# Mutational analysis of a minibinder against a bacterial YdeI/OmpD-associated protein

The target was a bacteriocin-protection protein of the YdeI or OmpD-associated family, from bacteria; the sequence used may represent one domain of it.

Target sequence: MQPAGFAAIEVAKRNGQWDKAYESQSTVSMPDDFAAELAQHEAAKQFYEQLNRQNQFAILFRIHQAKKPETRAKRIEQFIAMLERGEMLYPKAKA

Starting binder: HHRIRRIRRRLRIIRAIKRIVQRLLSAAFERLEELERQGPEGRREQRETRREITALYYFASFLDDIEDALEAELARLEAAAQ

Computed backbone of the complex, before any changes:
């Protein structure tokens, strides 16, 4: 686990502000751009709201980590499509 | 092709590690939910568990980036082999 733990430590240090927000108020806030896209995709929005905390947070975290606006927009588009298909990052059982 | 086989091997390894991280995240969320039911008495342990969850998500994001890069290179090499 040395290389994996090393990388995780480095990334966590870079995002210390994000850790504080998570600790103080229970969740990362929904980004405005993702919220706007969800509002235009009712099926995706309803499926997202049914996800457990692990899966919701995974999506928000991945969007938050995008450094370039183009990468961020692409991830939002990809997650909207995933949610419309009823798919999630951490499924409980194989379908 | 040596490069394609090497990339496929790396993808298998990355995906195996991602499955381990997924299990660690699930366990950490279960621990956090139990600590939250206990109330403020577990406040230090709650903070530690949240930090663990955050670190695991950063690691998972790192693995996702590697997987995406490897998949893109594999697709390019397979197309060029046509």
């Amino acid at each position: 686990m040395q290389p994996a733990g090393f990388a995780a430590i480095e990334v966590a240090k870079r995002n210390g502000q994000w850790d504080k927000a998570y600790e103080s108020q229970s969740t990362v806030s929904m980004p405005d751009d993702f919220a706007a896209e969800l509002a235009q995709h009712e099926a995706a929005k309803q499926f997202y709201e049914q996800l457990n905390r692990q899966n919701q947070f995974a999506i928000l975290f991945r969007i938050h980590q995008a450094k370039k606006p183009e990468t961020r927009a692409k991830r939002i588009e990809q997650f909207i499509a995933m949610l419309e298909r009823g798919e999630m990052l951490y499924p409980k059982a194989k379908a | 092709h040596h490069r394609i086989r090497r990339i496929r091997r790396r993808l298998r390894i990355i995906r195996a590690i991602k499955r381990i991280v997924q299990r660690l995240l699930s366990a950490a969320f279960e621990r956090l939910e139990e600590l939250e039911r206990q109330g403020p008495e577990g406040r230090r342990e709650q903070r530690e568990t949240r930090r663990e969850i955050t670190a695991l998500y950063y690691f998972a994001s790192f693995l996702d980036d590697i997987e995406d890069a490897l998949e893109a290179e594999l697709a390019r090499l397979e197309a060029a082999a046509q």

All structures, and all judgements of binding made from them, were computed by a model that scored predicted interfaces; nothing was measured.

## 1. E36D

The first mutation, E36D in binder helix 1, was predicted to be unfavorable for binding. In the starting design, Glu36 formed a salt bridge with target Arg53. The mutant gave no reliably placed interface, so the fate of that salt bridge could not be read. Aspartate keeps the negative charge but is shorter, and may have reached the arginine less well. Glu36 was retained.

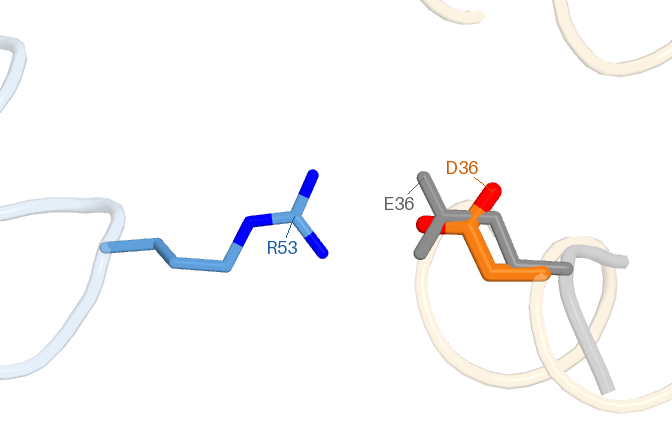
E36D, with the old side chain in gray, the new one in orange and target Arg53 in blue; the mutant is laid onto the earlier pose. Each close-up shows one of several predicted models, with close polar atoms joined by dashes; the text goes by what most predictions agree on, which may be fewer bonds.

## 2. S61N, F62Y

The second mutant combined S61N and F62Y, neighbors in binder helix 2, and its predicted binding improved relative to the starting design. Ser61 had made only slight contact with target Phe61, Arg62 and Gln65. Asn61 packed against all three and hydrogen-bonded to Arg62 through both its side chain and its backbone. Residue 62 had no steady contact as phenylalanine and only grazed target Gln2 as tyrosine. The backbone of binder Gln22 also gained a hydrogen bond to target Gln54. The larger, polar asparagine plausibly helped, but the two mutations were not separated. Both were carried forward in the new running best.

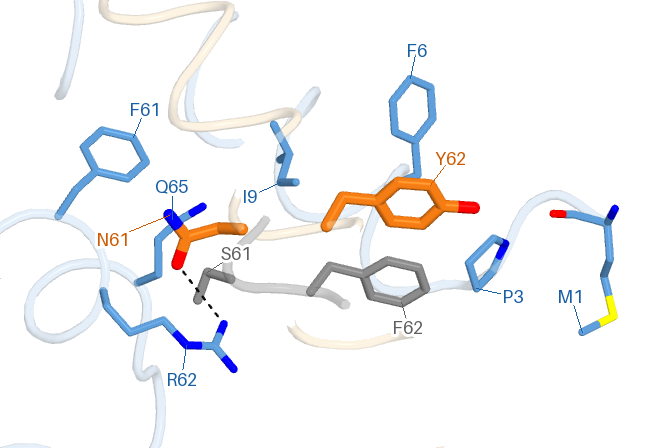
S61N and F62Y, shown with target residues Met1, Pro3, Phe6, Ile9, Phe61, Arg62 and Gln65.

## 3. T54M

Under T54M, in binder helix 2, the predicted affinity moved upward. Thr54 had touched target Trp18, Tyr22 and Phe61 only lightly, whereas Met54 packed against Tyr22, Phe57 and Phe61. Binder Phe29 lost its packing on Phe57 in exchange. Methionine is longer and more hydrophobic than threonine, which probably suited this aromatic part of the target. The mutation joined the running best.

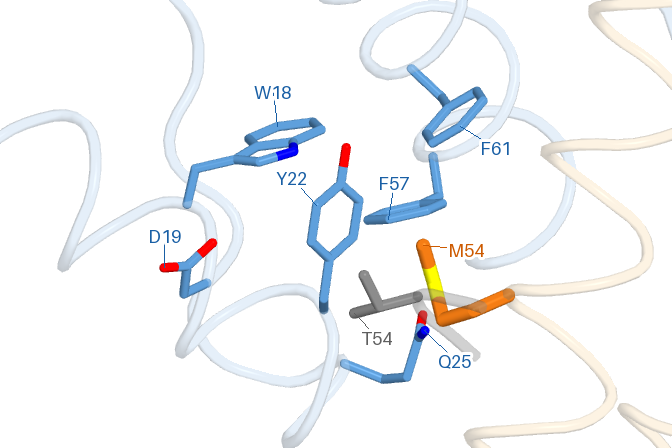
T54M, shown with target residues Trp18, Asp19, Tyr22, Gln25, Phe57 and Phe61.

## 4. Q22F

The effect of Q22F, in binder helix 1, was predicted to be unfavorable for binding. Gln22 had packed against target Tyr90, and Phe22 did the same. The listed contact was therefore preserved, and it does not explain the loss. Gln22 stayed in the running best.

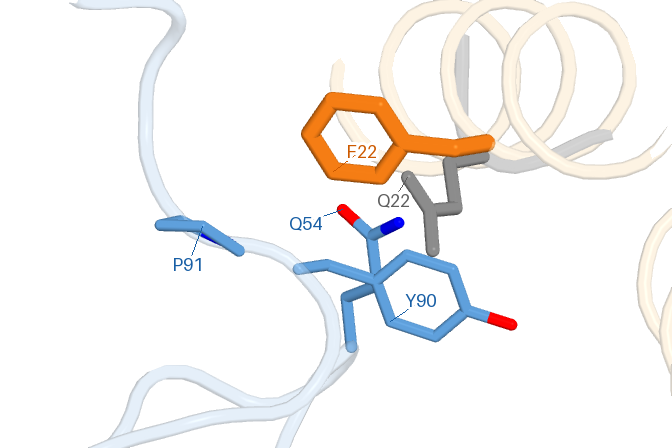
Q22F, shown with target residues Gln54, Tyr90 and Pro91; the old binder is laid onto the new pose.

## 5. S26R, M54G, Y57W, D65A

This mutant carried S26R in binder helix 1 and M54G, Y57W and D65A in helix 2; its predicted binding was greatly weakened relative to the running best. Before the change, Ser26 touched target Gln54 lightly, and Met54 packed against Tyr22, Phe57 and Phe61. Tyr57 packed against Phe57, Ala58 and Phe61, and its side chain hydrogen-bonded to the backbone of Gln54. Asp65 formed salt bridges with Arg62 and Arg75. No trustworthy interface was predicted for the mutant, so new contacts could not be assigned. Removing a hydrophobic side chain and a negative charge together may have contributed, but no single mutation can be blamed. None was kept.

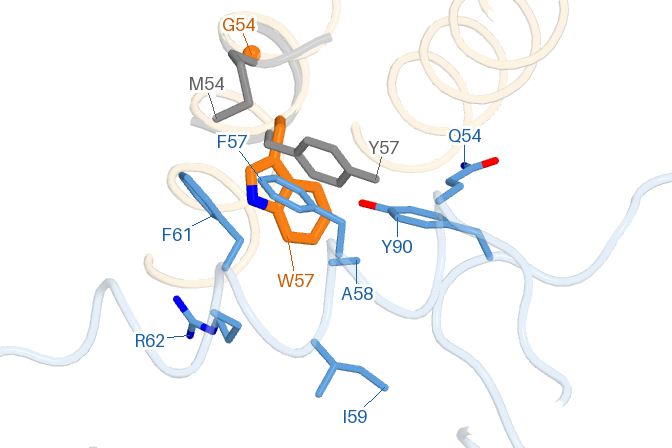
Y57W and M54G, shown with target residues Gln54, Phe57, Ala58, Ile59, Phe61, Arg62 and Tyr90; the mutant is laid onto the earlier pose.

## 6. Q22G

Under Q22G, at the helix 1 position examined earlier as phenylalanine, the predicted affinity moved upward. Gln22 had packed against target Tyr90. Gly22 gave up that packing, and its backbone instead hydrogen-bonded to target Gln54. Since glycine has no side chain beyond hydrogen, the result suggests that bulk against Tyr90 was not needed here, in keeping with the poorer prediction for Q22F. Gly22 entered the running best.

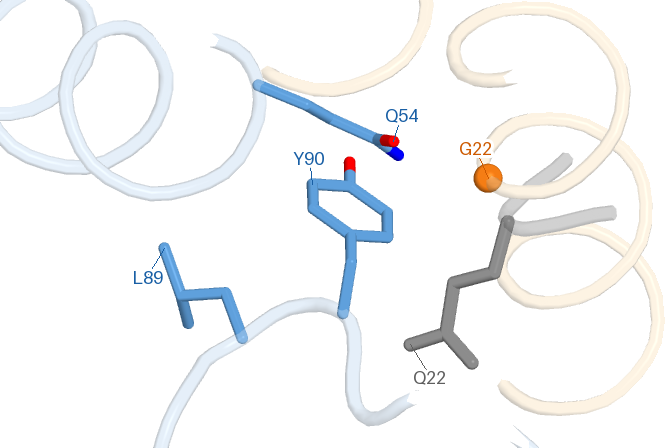
Q22G, shown with target residues Gln54, Leu89 and Tyr90.

## 7. D68N

For D68N, in binder helix 2, the effect was predicted to be unfavorable for binding. Asp68 had formed a salt bridge with target Arg62; Asn68 retained only a slight contact with it. Elsewhere, binder Tyr58 gained packing on Ala12 and Gln65, and binder Phe59 on Gly5, yet these additions did not compensate. The simplest inference is that neutral asparagine could not replace the charge pairing with arginine. Asp68 was retained.

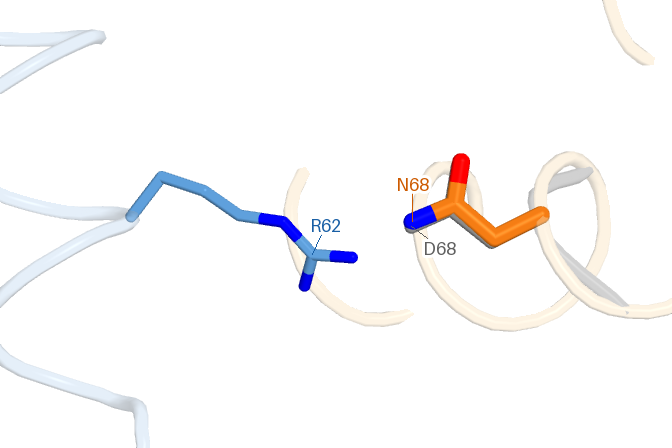
D68N, shown with target Arg62; the old binder is laid onto the new pose.

## 8. A60Q

With A60Q, in binder helix 2, predicted binding was greatly weakened relative to the running best. Ala60 had only brushed target Tyr90. Gln60 both packed against Tyr90 and hydrogen-bonded to it, but the whole binder shifted in its predicted pose. The local gain thus came with a rearrangement, and the larger side chain may have fitted poorly in the original arrangement. Ala60 remained in place.

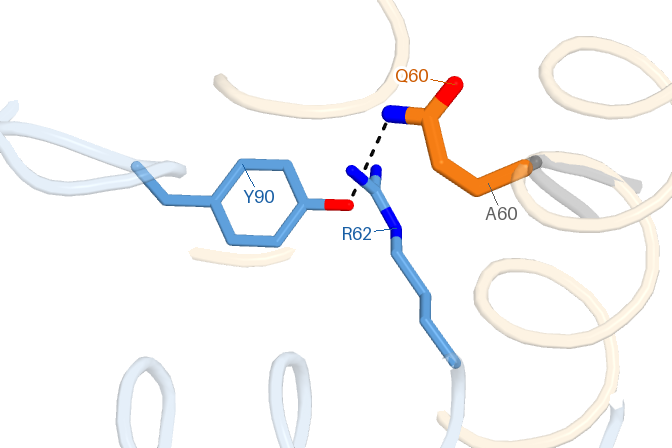
A60Q, shown with target residues Arg62 and Tyr90; the old binder is laid onto the new pose.

## 9. Y58F

Under Y58F, in binder helix 2, the predicted affinity essentially did not move. Tyr58 had packed against target Phe61. Phe58 kept that contact and added packing on Val11 and Asn15. The two side chains share an aromatic ring, which probably mattered more here than the tyrosine hydroxyl. With no clear gain, Tyr58 was kept.

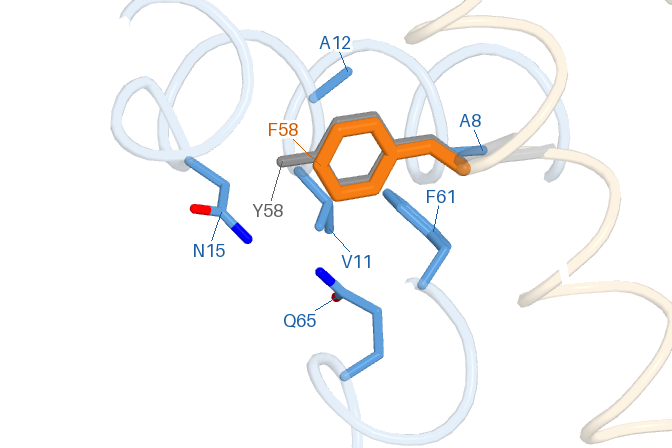
Y58F, shown with target residues Ala8, Val11, Ala12, Asn15, Phe61 and Gln65; the old binder is laid onto the new pose.

## 10. E33H, R47Q, A60S, D65S

This mutant combined E33H in binder helix 1 with R47Q, A60S and D65S in helix 2, and its effect was predicted to be strongly unfavorable for binding. Glu33 lost its slight contact with target Arg53 on becoming histidine, while residue 47 had no steady contact in either form. Ser60 gained a hydrogen bond to Arg62, but Ser65 lost the salt bridges that Asp65 had made with Arg62 and Arg75. The pose also shifted: binder Phe29 and Glu36 lost their contacts with Arg53, and Asn61 its packing on Phe61. Loss of negative charge near the arginines is a likely contributor, though the mutations cannot be separated. The running best was unchanged.

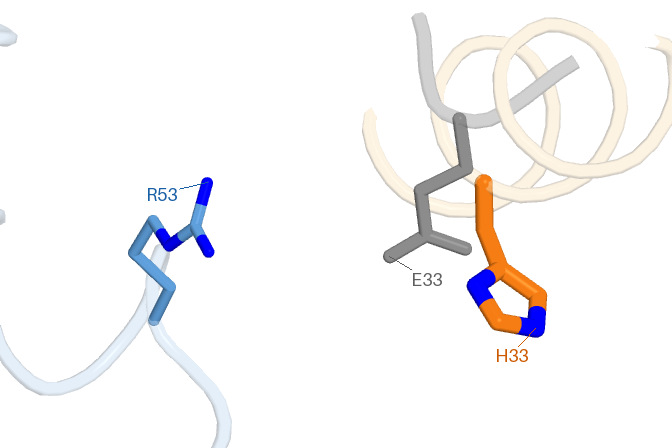
E33H, shown with target Arg53.

## 11. R50K, Y57G, D64A, D68E

Four helix 2 mutations were combined here, R50K, Y57G, D64A and D68E, and predicted binding improved relative to the running best. Residue 50 made only marginal contact, with target Gln25 as arginine and with Ser26 as lysine. Gly57 gave up the packing of Tyr57 on Phe57, Ala58 and Phe61, and its side-chain hydrogen bond to the Gln54 backbone, leaving only light contact with Phe57 and Phe61. Ala64 still packed against Arg62, as Asp64 had. Glu68 kept the salt bridge with Arg62 and added one with Arg75.

The pose shifted, bringing new packing from binder Glu33 on Arg53, Ile53 on Phe57 and Met54 on Thr27, while Leu25 lost its packing on Tyr90. The longer acidic side chain of Glu68 may have helped it reach both arginines, but the gain belongs to the combination. All four mutations were carried forward.

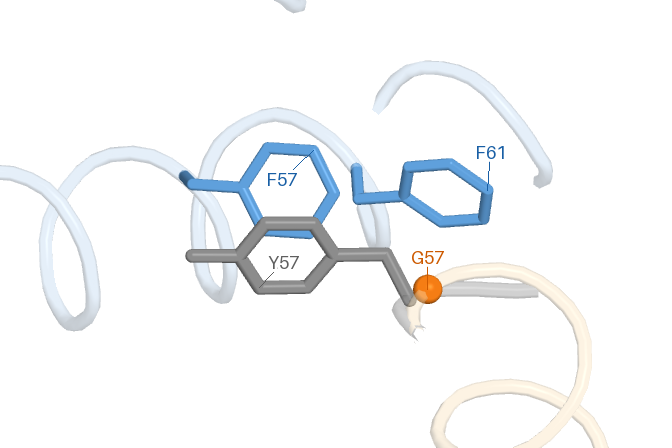
Y57G, shown with target residues Phe57 and Phe61; the old binder is laid onto the new pose.

## 12. L25Y

Under L25Y, in binder helix 1, the predicted affinity moved sharply downward. Leu25 had packed against target Gln54; Tyr25 packed against Gln54, Phe57 and Tyr90. Asn61 also gained packing on Arg62, while Met54 lost its contact with Val28. More contacts were gained than lost, so they do not account for the result. Leu25 was retained.

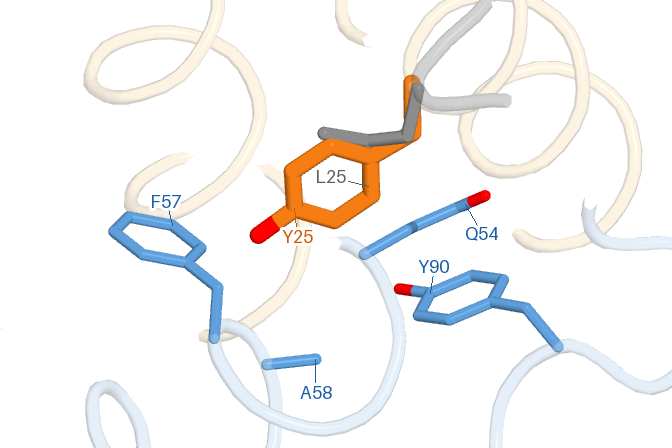
L25Y, shown with target residues Gln54, Phe57, Ala58 and Tyr90.

## 13. Y58F

Y58F, now examined in the new running best, was again predicted to be nearly neutral for binding. Tyr58 had packed against target Phe61 and Gln65; Phe58 kept only Phe61. Lys50 gained a side-chain hydrogen bond to the backbone of Tyr22, and Met54 lost packing on Val28. As before, the shared aromatic ring probably sufficed. Tyr58 stayed.

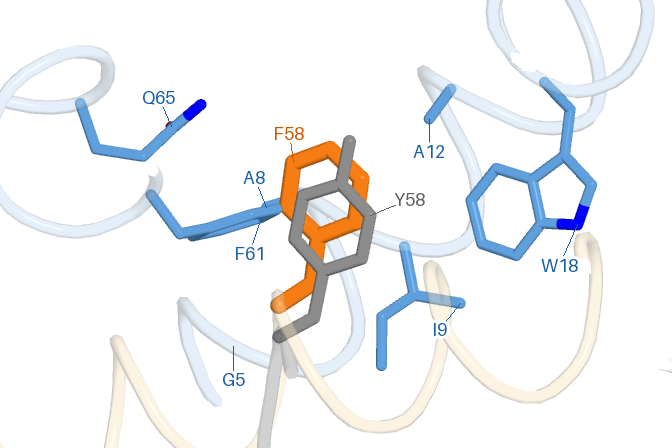
Y58F, shown with target residues Gly5, Ala8, Ile9, Ala12, Trp18, Phe61 and Gln65.

## 14. Y62Q

For Y62Q, in binder helix 2, predicted binding was practically unchanged relative to the running best. Neither Tyr62 nor Gln62 made a steady contact with the target, which is consistent with the small effect. The only listed difference was the loss of Met54 packing on target Val28. Tyr62 was kept.

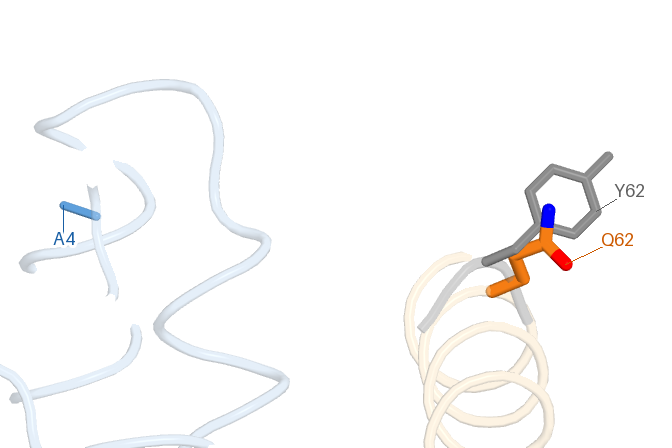
Y62Q, shown with target Ala4.

## 15. N61H, D65I

Under the paired helix 2 mutations N61H and D65I, the predicted affinity moved downward. His61 preserved the hydrogen bond to target Arg62 and the packing on Phe61 and Gln65, and added packing on Arg62. Ile65, however, made no steady contact, where Asp65 had formed salt bridges with Arg62 and Arg75. Glu68 also lost its salt bridge with Arg75, and Met54 its packing on Thr27, while Leu25 regained packing on Tyr90. Loss of the charge at position 65 is the likelier cause, but the pair was not separated. Neither mutation was kept.

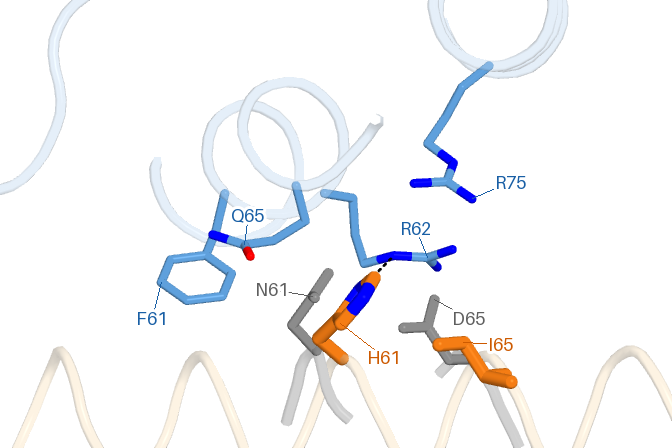
N61H and D65I, shown with target residues Phe61, Arg62, Gln65 and Arg75.

## 16. G57W

G57W, in binder helix 2, was predicted to be strongly unfavorable for binding. Gly57 had only grazed target Phe57 and Phe61, whereas Trp57 packed against Gln54, Phe57, Ala58 and Phe61. The pose shifted: Ser26, Arg47 and Arg51 gained contacts with Gln54, Asp19 and Trp18, respectively, but Glu33 lost Arg53, Ile53 lost Phe57 and Met54 lost Thr27. The bulky tryptophan was probably accommodated only by displacing these neighbors. Gly57 was retained.

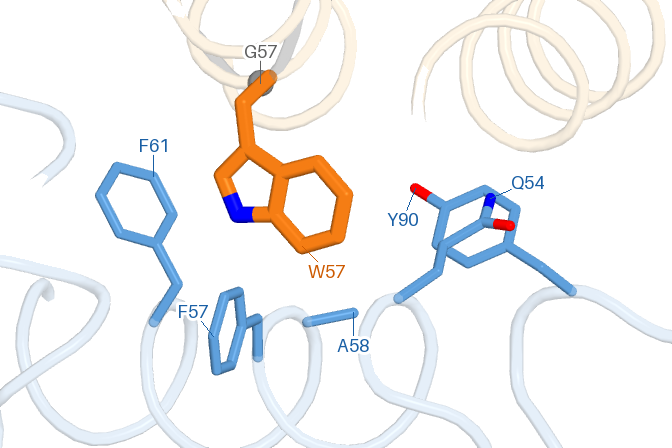
G57W, shown with target residues Gln54, Phe57, Ala58, Phe61 and Tyr90.

## Overall best and lessons for design

The overall best was the design that first carried R50K, Y57G, D64A and D68E, together with the earlier S61N, F62Y, T54M and Q22G. It was predicted to bind far better than the starting design.

Final binder: HHRIRRIRRRLRIIRAIKRIVGRLLSAAFERLEELERQGPEGRREQRETKREIMALGYFANYLADIEEALEAELARLEAAAQ

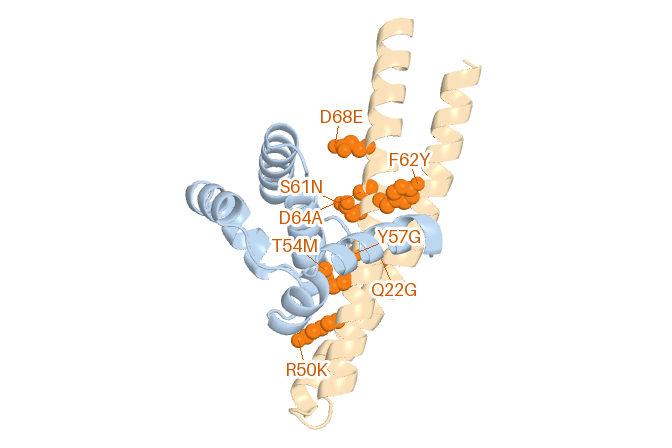
The whole final complex, with the target in pale blue, the binder in pale orange and the side chains that differ from the start as orange spheres.

The predictions favored a binder that pairs acids with the target's arginines and places fitted hydrophobic side chains beside its aromatic residues. Binder position 36 favored glutamate over aspartate opposite Arg53. Near Arg62 and Arg75, position 68 favored an acid over asparagine; glutamate reached both arginines, although its benefit was not isolated. Aspartate at position 65 appears worth keeping, since every mutant lacking it was predicted to be worse, but each also carried other changes.

Position 54 favored methionine over threonine near Phe57 and Phe61. Position 58 accepted tyrosine or phenylalanine about equally. Asparagine at 61 suited the surface around Arg62, with the reservation that it arrived alongside F62Y; position 62 itself seemed tolerant.

Added bulk was the main thing to avoid. Position 22 favored glycine over glutamine, and glutamine over phenylalanine; position 25 favored leucine over tyrosine, and position 60 alanine over glutamine. At position 57, glycine was accepted within a favorable combination, while tryptophan was strongly disfavored in that setting. Several of these larger residues gained contacts and were still predicted to bind worse, so a new contact is worth little if it disturbs the rest of the interface, and contact gains alone are not a dependable guide.